# A nanobody against a bacterial transcriptional regulatory protein

## The starting interface

The target was a bacterial transcriptional regulatory protein, possibly a single domain of it: MTDFMHQVNLDRQDVRILDLLQRDSRISRVHLAEQVNLSASQCYRRLKRLEESGLIARYVTLLNLEKAGFDVCAMVMVSFSKTAANARNRLLQLINDLDEIQECYSASGEYDFVLRVNCTGMRAYSELINKKLLSDTVVAIHSYILMDCLKFSTAVPLQANS

The starting binder was a nanobody (VHH): EVQLVESGGGVVQPGGSLRLSCAASGFTIDNSPTYWYRQAAGIERELIASIRGDGKKSYVDSVKGRFTISRDNSENTMYLQMNSLRAEDTGLYYCATYPQDGLSYRKVWGQGTLVTVSS

The two are predicted to dock like this:
Amino acid sequence: MTDFMHQVNLDRQDVRILDLLQRDSRISRVHLAEQVNLSASQCYRRLKRLEESGLIARYVTLLNLEKAGFDVCAMVMVSFSKTAANARNRLLQLINDLDEIQECYSASGEYDFVLRVNCTGMRAYSELINKKLLSDTVVAIHSYILMDCLKFSTAVPLQANS
Amino acid sequence: EVQLVESGGGVVQPGGSLRLSCAASGFTIDNSPTYWYRQAAGIERELIASIRGDGKKSYVDSVKGRFTISRDNSENTMYLQMNSLRAEDTGLYYCATYPQDGLSYRKVWGQGTLVTVSS
Repeated sequence: MTDFMHQVNLDRQDVRILDLLQRDSRISRVHLAEQVNLSASQCYRRLKRLEESGLIARYVTLLNLEKAGFDVCAMVMVSFSKTAANARNRLLQLINDLDEIQECYSASGEYDFVLRVNCTGMRAYSELINKKLLSDTVVAIHSYILMDCLKFSTAVPLQANS
Repeated sequence: EVQLVESGGGVVQPGGSLRLSCAASGFTIDNSPTYWYRQAAGIERELIASIRGDGKKSYVDSVKGRFTISRDNSENTMYLQMNSLRAEDTGLYYCATYPQDGLSYRKVWGQGTLVTVSS
């Protein structure tokens, strides 16, 4: 039974709230309400609905990784074995346990996984590859060391749909 | 040309010993993770022994205490010392490792060396 679509309806004020939060979630709720021309209670109800719907997934802090001592960022492409027992799942379990790895995507093409990793230096990167990732589950690894971050944004352009 | 060549296989009686060698050419083994696999007839290749990049050795239970993996970087060769051999150890033995080419690692295999344990 699908008597109800699980879409989040966004009016113009919802979009304005999300635009501000995507850029600075530390904005006070009073200031947020003022910026979007709502009462505090109206803004609170809208924000709660957006959080409960799962559209706002979570709040996190982004660090300046260079200042935190993470000098090496890499995109690591991995092909896993098609013949070793449970290779995909064993590799995924390993990846999930490695804090150096922030993202893992399954991909179509020559490589099966694409990872984004952050390490303190090239020695730590080499150890991640040689001591941890290379195993009987892996056929090949190819990496790009990412040099300058020329653009980074988590904000997406939203449109009102109500 | 990047190549691994196994040698040292042969026919041996139960309880006997063999030492397998895996010589690398076209690259250096150094601290690359290295592996020995075994393939019995009708069964998929199984990992039996490994040396990690940090030097830690691991073995499957069926060979633990009987087999020893090692490497000699000066000879660019890795070894599998097999003691107290059993009929169940019969199979084709392969070595594998990851030559490094810049930021690329791709597993390479040897051709295999046959070990037969029979009375």

Residues are numbered sequentially along each chain, without an antibody numbering scheme. All structures and outcomes here are computational predictions, and none was measured in an assay.

The binder's CDR3 lay along a target strand. Its Leu103, Tyr105 and Lys107 made backbone hydrogen bonds with target Ser143, Ile141 and Val139, respectively, and rested against those residues. Leu103 also reached target Ile145, while Tyr105 met target Ile129 and Leu134. Between them, Ser104 hydrogen-bonded to target His142, and Arg106 lay against target Ala140 and formed a salt bridge with target Glu110.

The adjoining target loop met a second group of binder residues: Pro33 sat against its Leu134, Tyr35 against its Ser135, and framework Leu47 against its Asp136. Binder Tyr98 contacted target Leu134 and Val138 and hydrogen-bonded to the backbone of Ser135 and Val138.

Every substitution was in the binder and was judged against the current lead, initially the starting design.

## The target loop and adjoining strand

Round 1 combined Tyr35→Arg, Gly53→Asp and Tyr98→Leu, and computed binding fell sharply. No reliable pose emerged. Leucine lacks the hydroxyl that Tyr98 offered the target loop, a plausible cost, but Tyr35 was removed too and a charge was placed near target Asn130 and Lys131.

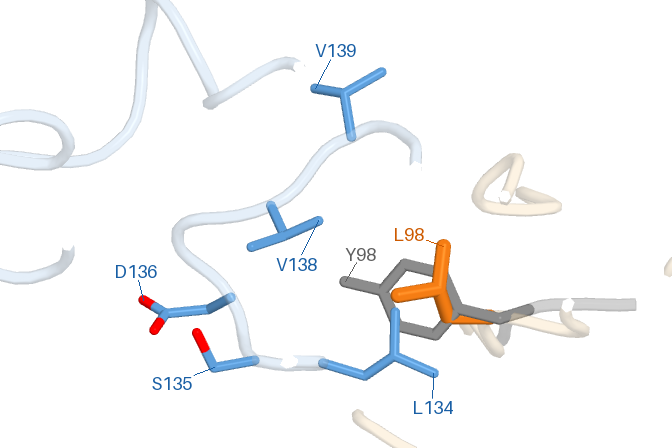
Tyr98→Leu overlaid on the lead's pose, with the old side chain gray, the new one orange, and target residues including Leu134, Ser135 and Val138 blue. Here and below, any dashes link polar atoms that lie close in one sampled model; only those that persist from model to model count as bonds in the text.

With Arg52→Tyr, Leu103→Thr and Lys107→Phe in round 2, the modelled interface deteriorated severely. The binder could not be placed with confidence. Arg52 had only grazed target Lys131, so the two strand substitutions seem likelier causes; threonine, for example, offers target Ile145 less nonpolar surface than leucine.

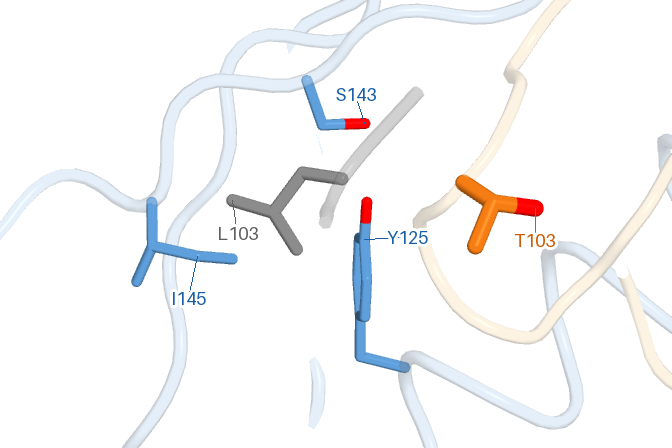
Leu103→Thr overlaid on the lead's pose, with target Tyr125, Ser143 and Ile145.

Round 3 tried Gly53→Asn, Tyr98→Val and Leu103→Ser, a set computed to be strongly unfavorable. Shorter side chains at 98 and 103 may have thinned the packing on loop and strand together, although the pose was too uncertain to confirm it.

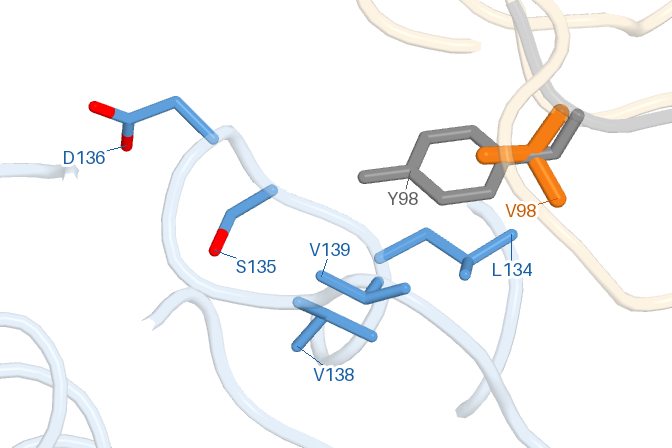
Tyr98→Val overlaid on the lead's pose, with target Leu134, Ser135 and Val138.

In round 4, Arg52→Gln, Leu103→Met and Ser104→Gln left computed binding about level, and the lead was retained. Met103 preserved leucine's contacts and added target Tyr125. Gln104 lay against target His142 without serine's hydrogen bond, and Gln52 lost the faint contact with target Lys131. Gains and losses may have cancelled.

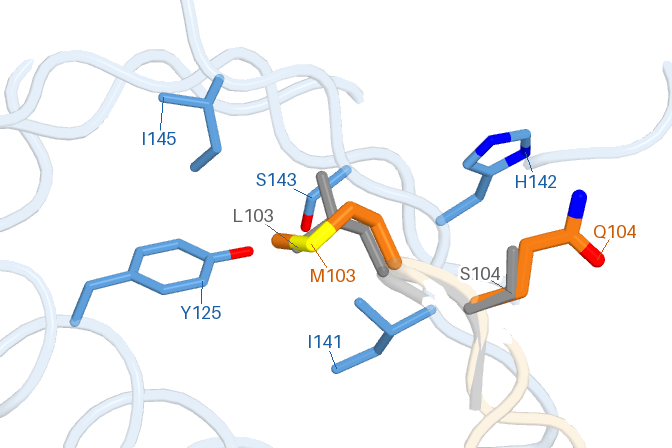
Leu103→Met and Ser104→Gln with target Tyr125, His142, Ser143 and Ile145.

Round 5 brought Pro33→Leu, Tyr98→Gln and Leu103→Phe, and computed binding dropped steeply. Pro33 and Tyr98 had both leaned on target Leu134, so replacing the pair may have disrupted that patch. With no dependable pose, phenylalanine's own effect could not be read.

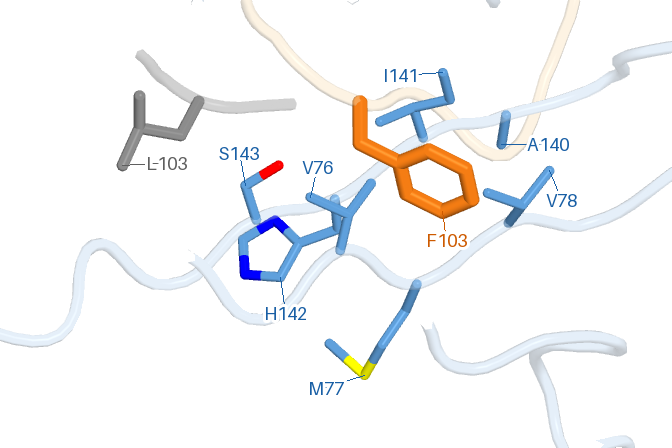
Leu103→Phe overlaid on the lead's pose, with target residues including Met77, Ile141 and Ser143.

Round 6 paired Tyr35→Lys with Tyr98→Phe, and the modelled interface deteriorated. Phe98 still met target Leu134 but, lacking a hydroxyl, lost the hydrogen bonds to target Ser135 and Val138. Lys35 only brushed the loop against which tyrosine had rested. This suggests that a ring at 98 benefits from a polar group, though Lys35 may share the blame.

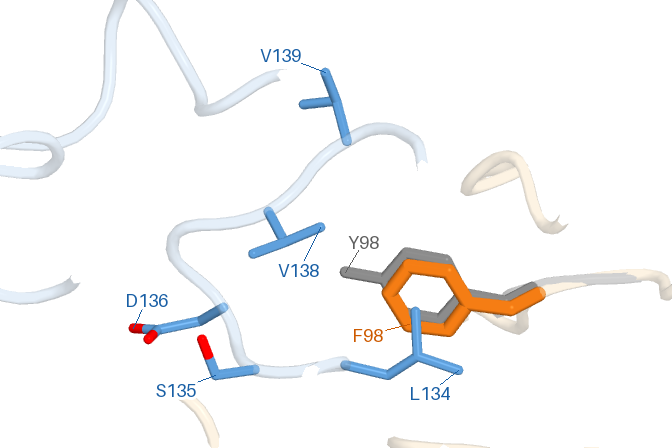
Tyr98→Phe with target Leu134, Ser135 and Val138.

## The CDR3 strand and its neighbors

Ser104→Pro and Arg106→Leu, in round 7, were computed to be highly unfavorable. The new contacts could not be established. Chemically, the pair gave up the side chains that had bonded to target His142 and Glu110, and proline may also have distorted the paired strand.

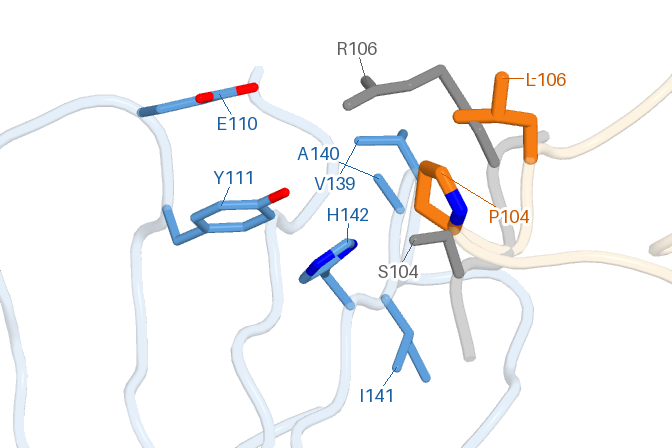
Ser104→Pro and Arg106→Leu with target Glu110, Ala140 and His142.

Round 8 introduced Pro33→Thr and Leu103→Asp, and computed binding went far down. No trustworthy pose remained. A carboxylate would be costly to bury beside target Ile145, and proline's fit against target Leu134 may also have been missed.

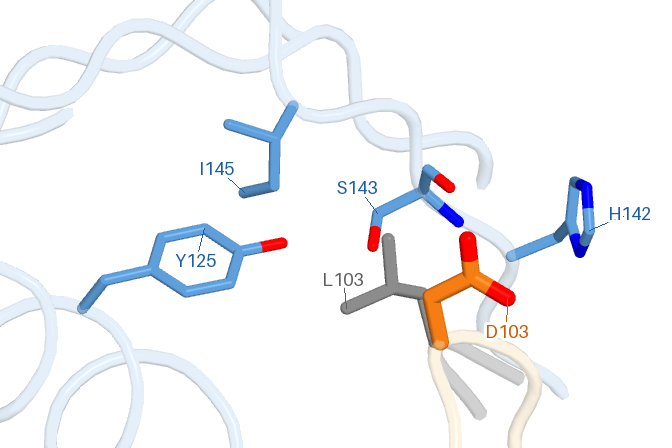
Leu103→Asp with target Tyr125, Ser143 and Ile145.

After Leu103→Met and Arg106→Ile in round 9, computed binding went down. Met103 again added target Tyr125, whereas Ile106 lost the salt bridge and only skimmed target Val139 and Ala140. Since methionine had been tolerated in round 4, isoleucine was the likelier cause, perhaps through its poorer fit against Ala140.

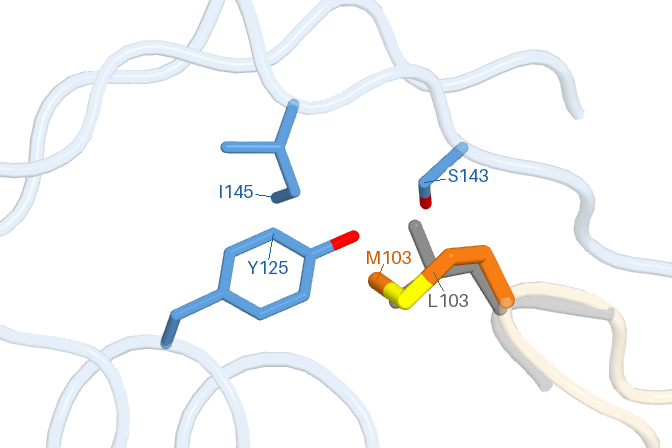
Leu103→Met with target Tyr125, Ser143 and Ile145.

Round 10 made Tyr98→Val, Tyr105→Trp and Arg106→Trp, and the modelled interface deteriorated badly. Its geometry became uncertain. Tyr105 had fitted among target Ile129, Leu134 and Ile141, and adjacent tryptophans may have crowded the strand, while valine could not supply Tyr98's hydrogen bonds.

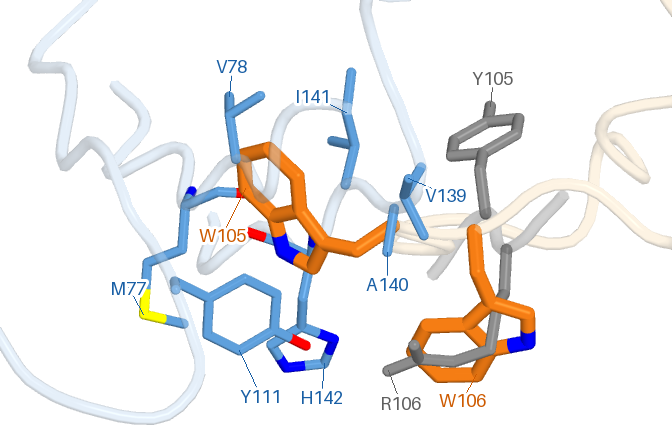
Tyr105→Trp and Arg106→Trp overlaid on the lead's pose, with target Tyr111, Ala140 and Ile141.

The round 11 set, Pro33→Ser, Tyr98→Ile and Lys107→Trp, was computed to be very unfavorable. It replaced two partners of target Leu134 and put a bulky ring at the position facing target Val139. Without a credible pose, these effects could not be separated.

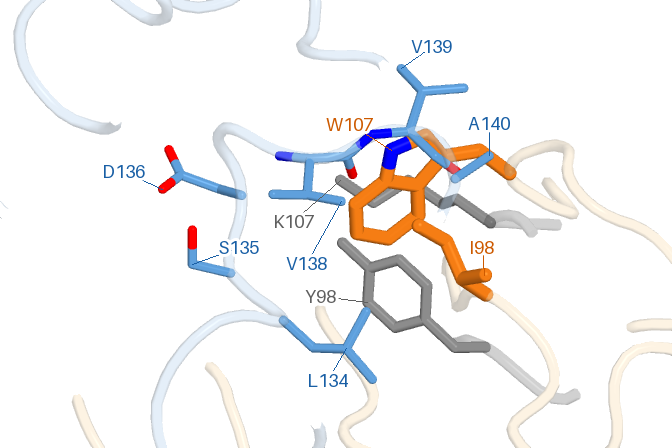
Lys107→Trp and Tyr98→Ile overlaid on the lead's pose, with target Leu134, Val138 and Val139.

In round 12, Asp54→Tyr and Leu103→His sent computed binding sharply down. The binder's placement was unresolved. Asp54 had been in marginal contact with target Lys131, so a poor match between polar histidine and the patch around target Ile145 is the more natural inference.

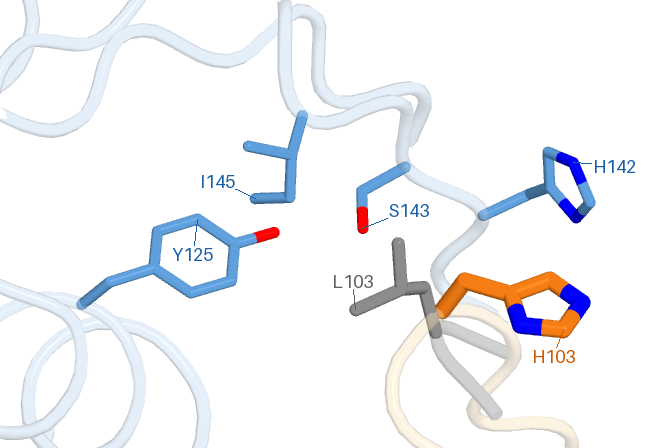
Leu103→His with target Tyr125, Ser143 and Ile145.

## Around target Leu134 and Ser135

Round 13 tested Tyr35→Leu with Tyr105→Asp, and the modelled interface became far worse. Aspartate put a short, charged group where a ring had covered target Ile129, Leu134 and Ile141. That is a likely cause, but no firm pose was obtained, and Tyr35's contact with target Ser135 was also at stake.

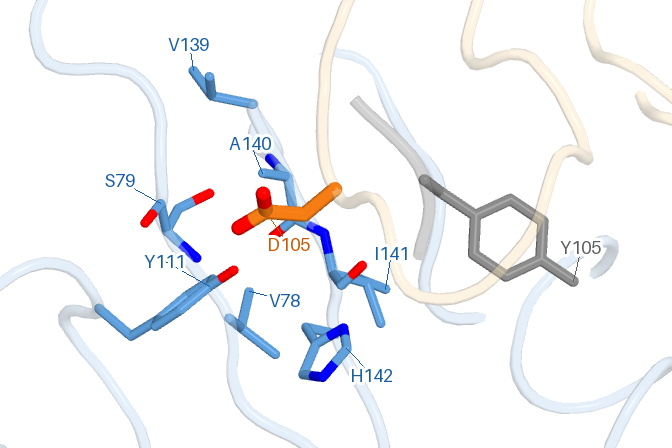
Tyr105→Asp overlaid on the lead's pose, with target Val78, Tyr111 and Ile141.

Pro33→Gln, Asp54→Tyr and Tyr98→Asp followed in round 14, with a large fall in computed binding. Two partners of nonpolar target Leu134 became polar or charged, which may explain why no convincing pose was found. The starting design was still the current lead.

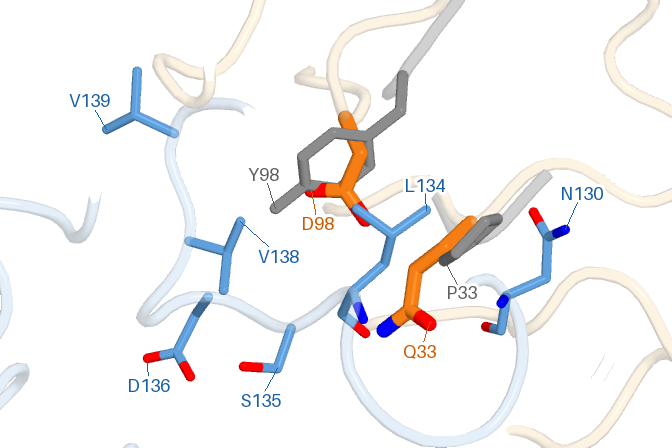
Tyr98→Asp and Pro33→Gln overlaid on the lead's pose, with target Asn130, Leu134 and Val138.

## Between the target helix and strand

Round 15 combined Asn31→Asp, Leu103→Phe and Arg106→Glu, and the modelled interface improved. Phe103 kept the backbone bond to target Ser143 and the contact with Ile145, and extended to Met122 and Tyr125 on the target helix. Glu106 still lay against target Ala140 without the salt bridge, which was therefore dispensable here. Neither residue at 31 made a steady contact.

The larger ring plausibly filled the hydrophobic patch better, though its effect was not isolated. Its presence in round 5 shows how little a combined loss can reveal about one substitution. All three were carried forward in the new lead.

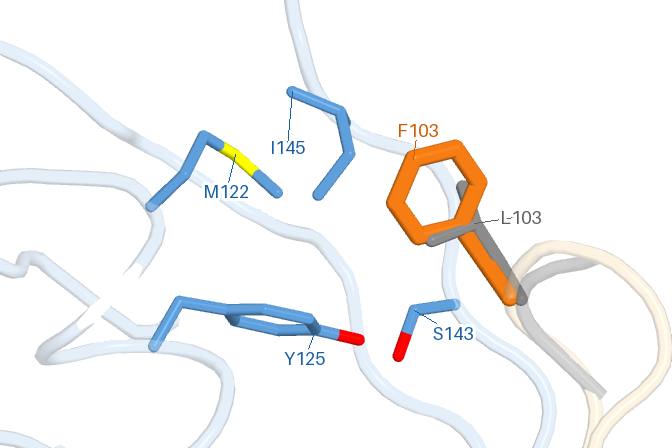
Leu103→Phe with target Met122, Tyr125, Ser143 and Ile145.

## CDR3, CDR1 and the target loop

With Ile29→Leu, Tyr98→His and Lys107→Leu in round 16, computed binding went up. His98 retained the contact with target Leu134 and the hydrogen bond to the Val138 backbone. The bond to the target Ser135 backbone now came from binder Tyr35, while binder Tyr105 lost a hydrogen bond it had made to target Asn130 in the preceding lead.

Leu107 kept the backbone pairing and packing with target Val139, and position 29 had no steady contact before or after. Histidine may suit the loop as a compact ring that can hydrogen-bond, and leucine is a natural neighbor for valine, but the credit cannot be divided. This variant became the current lead.

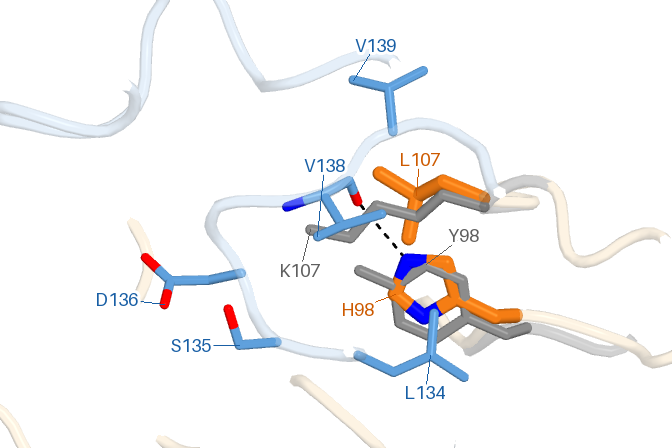
Tyr98→His and Lys107→Leu with target Leu134, Val138 and Val139.

Round 17 tried Pro99→Ala and Asp101→Glu, a pair computed to be favorable. Neither position touched the target consistently before or after, so their own contacts do not explain the gain. Binder Tyr35 acquired a hydrogen bond to the target Asp136 backbone, possibly because CDR3 settled differently. Both substitutions joined the lead.

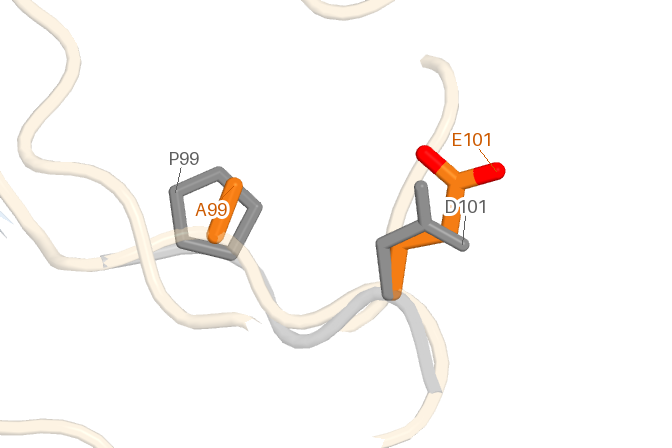
Pro99→Ala and Asp101→Glu, with no target residue near enough to be drawn.

In round 18, Pro33→Met, Tyr35→Arg and Gly53→Glu made the modelled interface deteriorate greatly. No reliable pose survived. Tyr35 had been bonding to the backbone of target Ser135 and Asp136, so its removal may have been costly, as may the extra bulk near target Leu134, Asn130 and Lys131. The lead was unchanged.

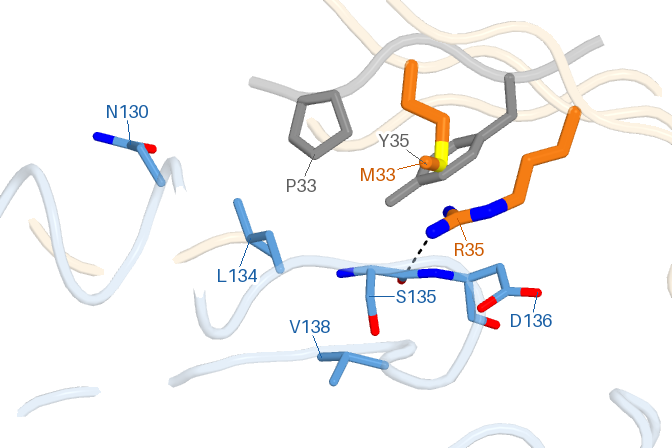
Tyr35→Arg and Pro33→Met with target Leu134, Ser135 and Asp136.

## The whole interface

The best design was the round 17 lead, carrying Ile29→Leu, Asn31→Asp, Tyr98→His, Pro99→Ala, Asp101→Glu, Leu103→Phe, Arg106→Glu and Lys107→Leu. Its computed binding was far better than the start's, and in its confidently predicted interface Asp31 also rested against target Asn130.

Its sequence was: EVQLVESGGGVVQPGGSLRLSCAASGFTLDDSPTYWYRQAAGIERELIASIRGDGKKSYVDSVKGRFTISRDNSENTMYLQMNSLRAEDTGLYYCATHAQEGFSYELVWGQGTLVTVSS

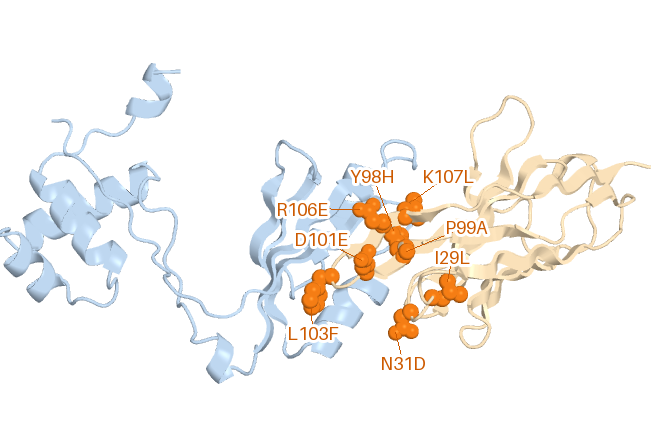
The final complex, with the target pale blue, the binder pale orange and side chains that differ from the start as orange spheres.

The predictions favor a CDR3 that pairs its backbone with target Ser143, Ile141 and Val139 through binder positions 103, 105 and 107. They favor a large hydrophobic side chain at 103, where phenylalanine reached target Met122 and Tyr125. The best model had tyrosine at 105 against target Ile129, Leu134 and Ile141, leucine at 107, and serine at 104 bonded to target His142. Position 106 did not need a positive charge.

At the target loop, the predictions favor a hydrogen-bonding ring at binder position 98, histidine or tyrosine, supported by Pro33 and Tyr35. Leu47 also made contact but was never varied.

They argue against polar or charged residues at 103, nonaromatic residues at 98, proline at 104, and replacing Pro33, Tyr35, Gly53 or Tyr105. Every such variant lowered computed binding, but each carried several substitutions, so these cautions rest on combinations rather than isolated effects.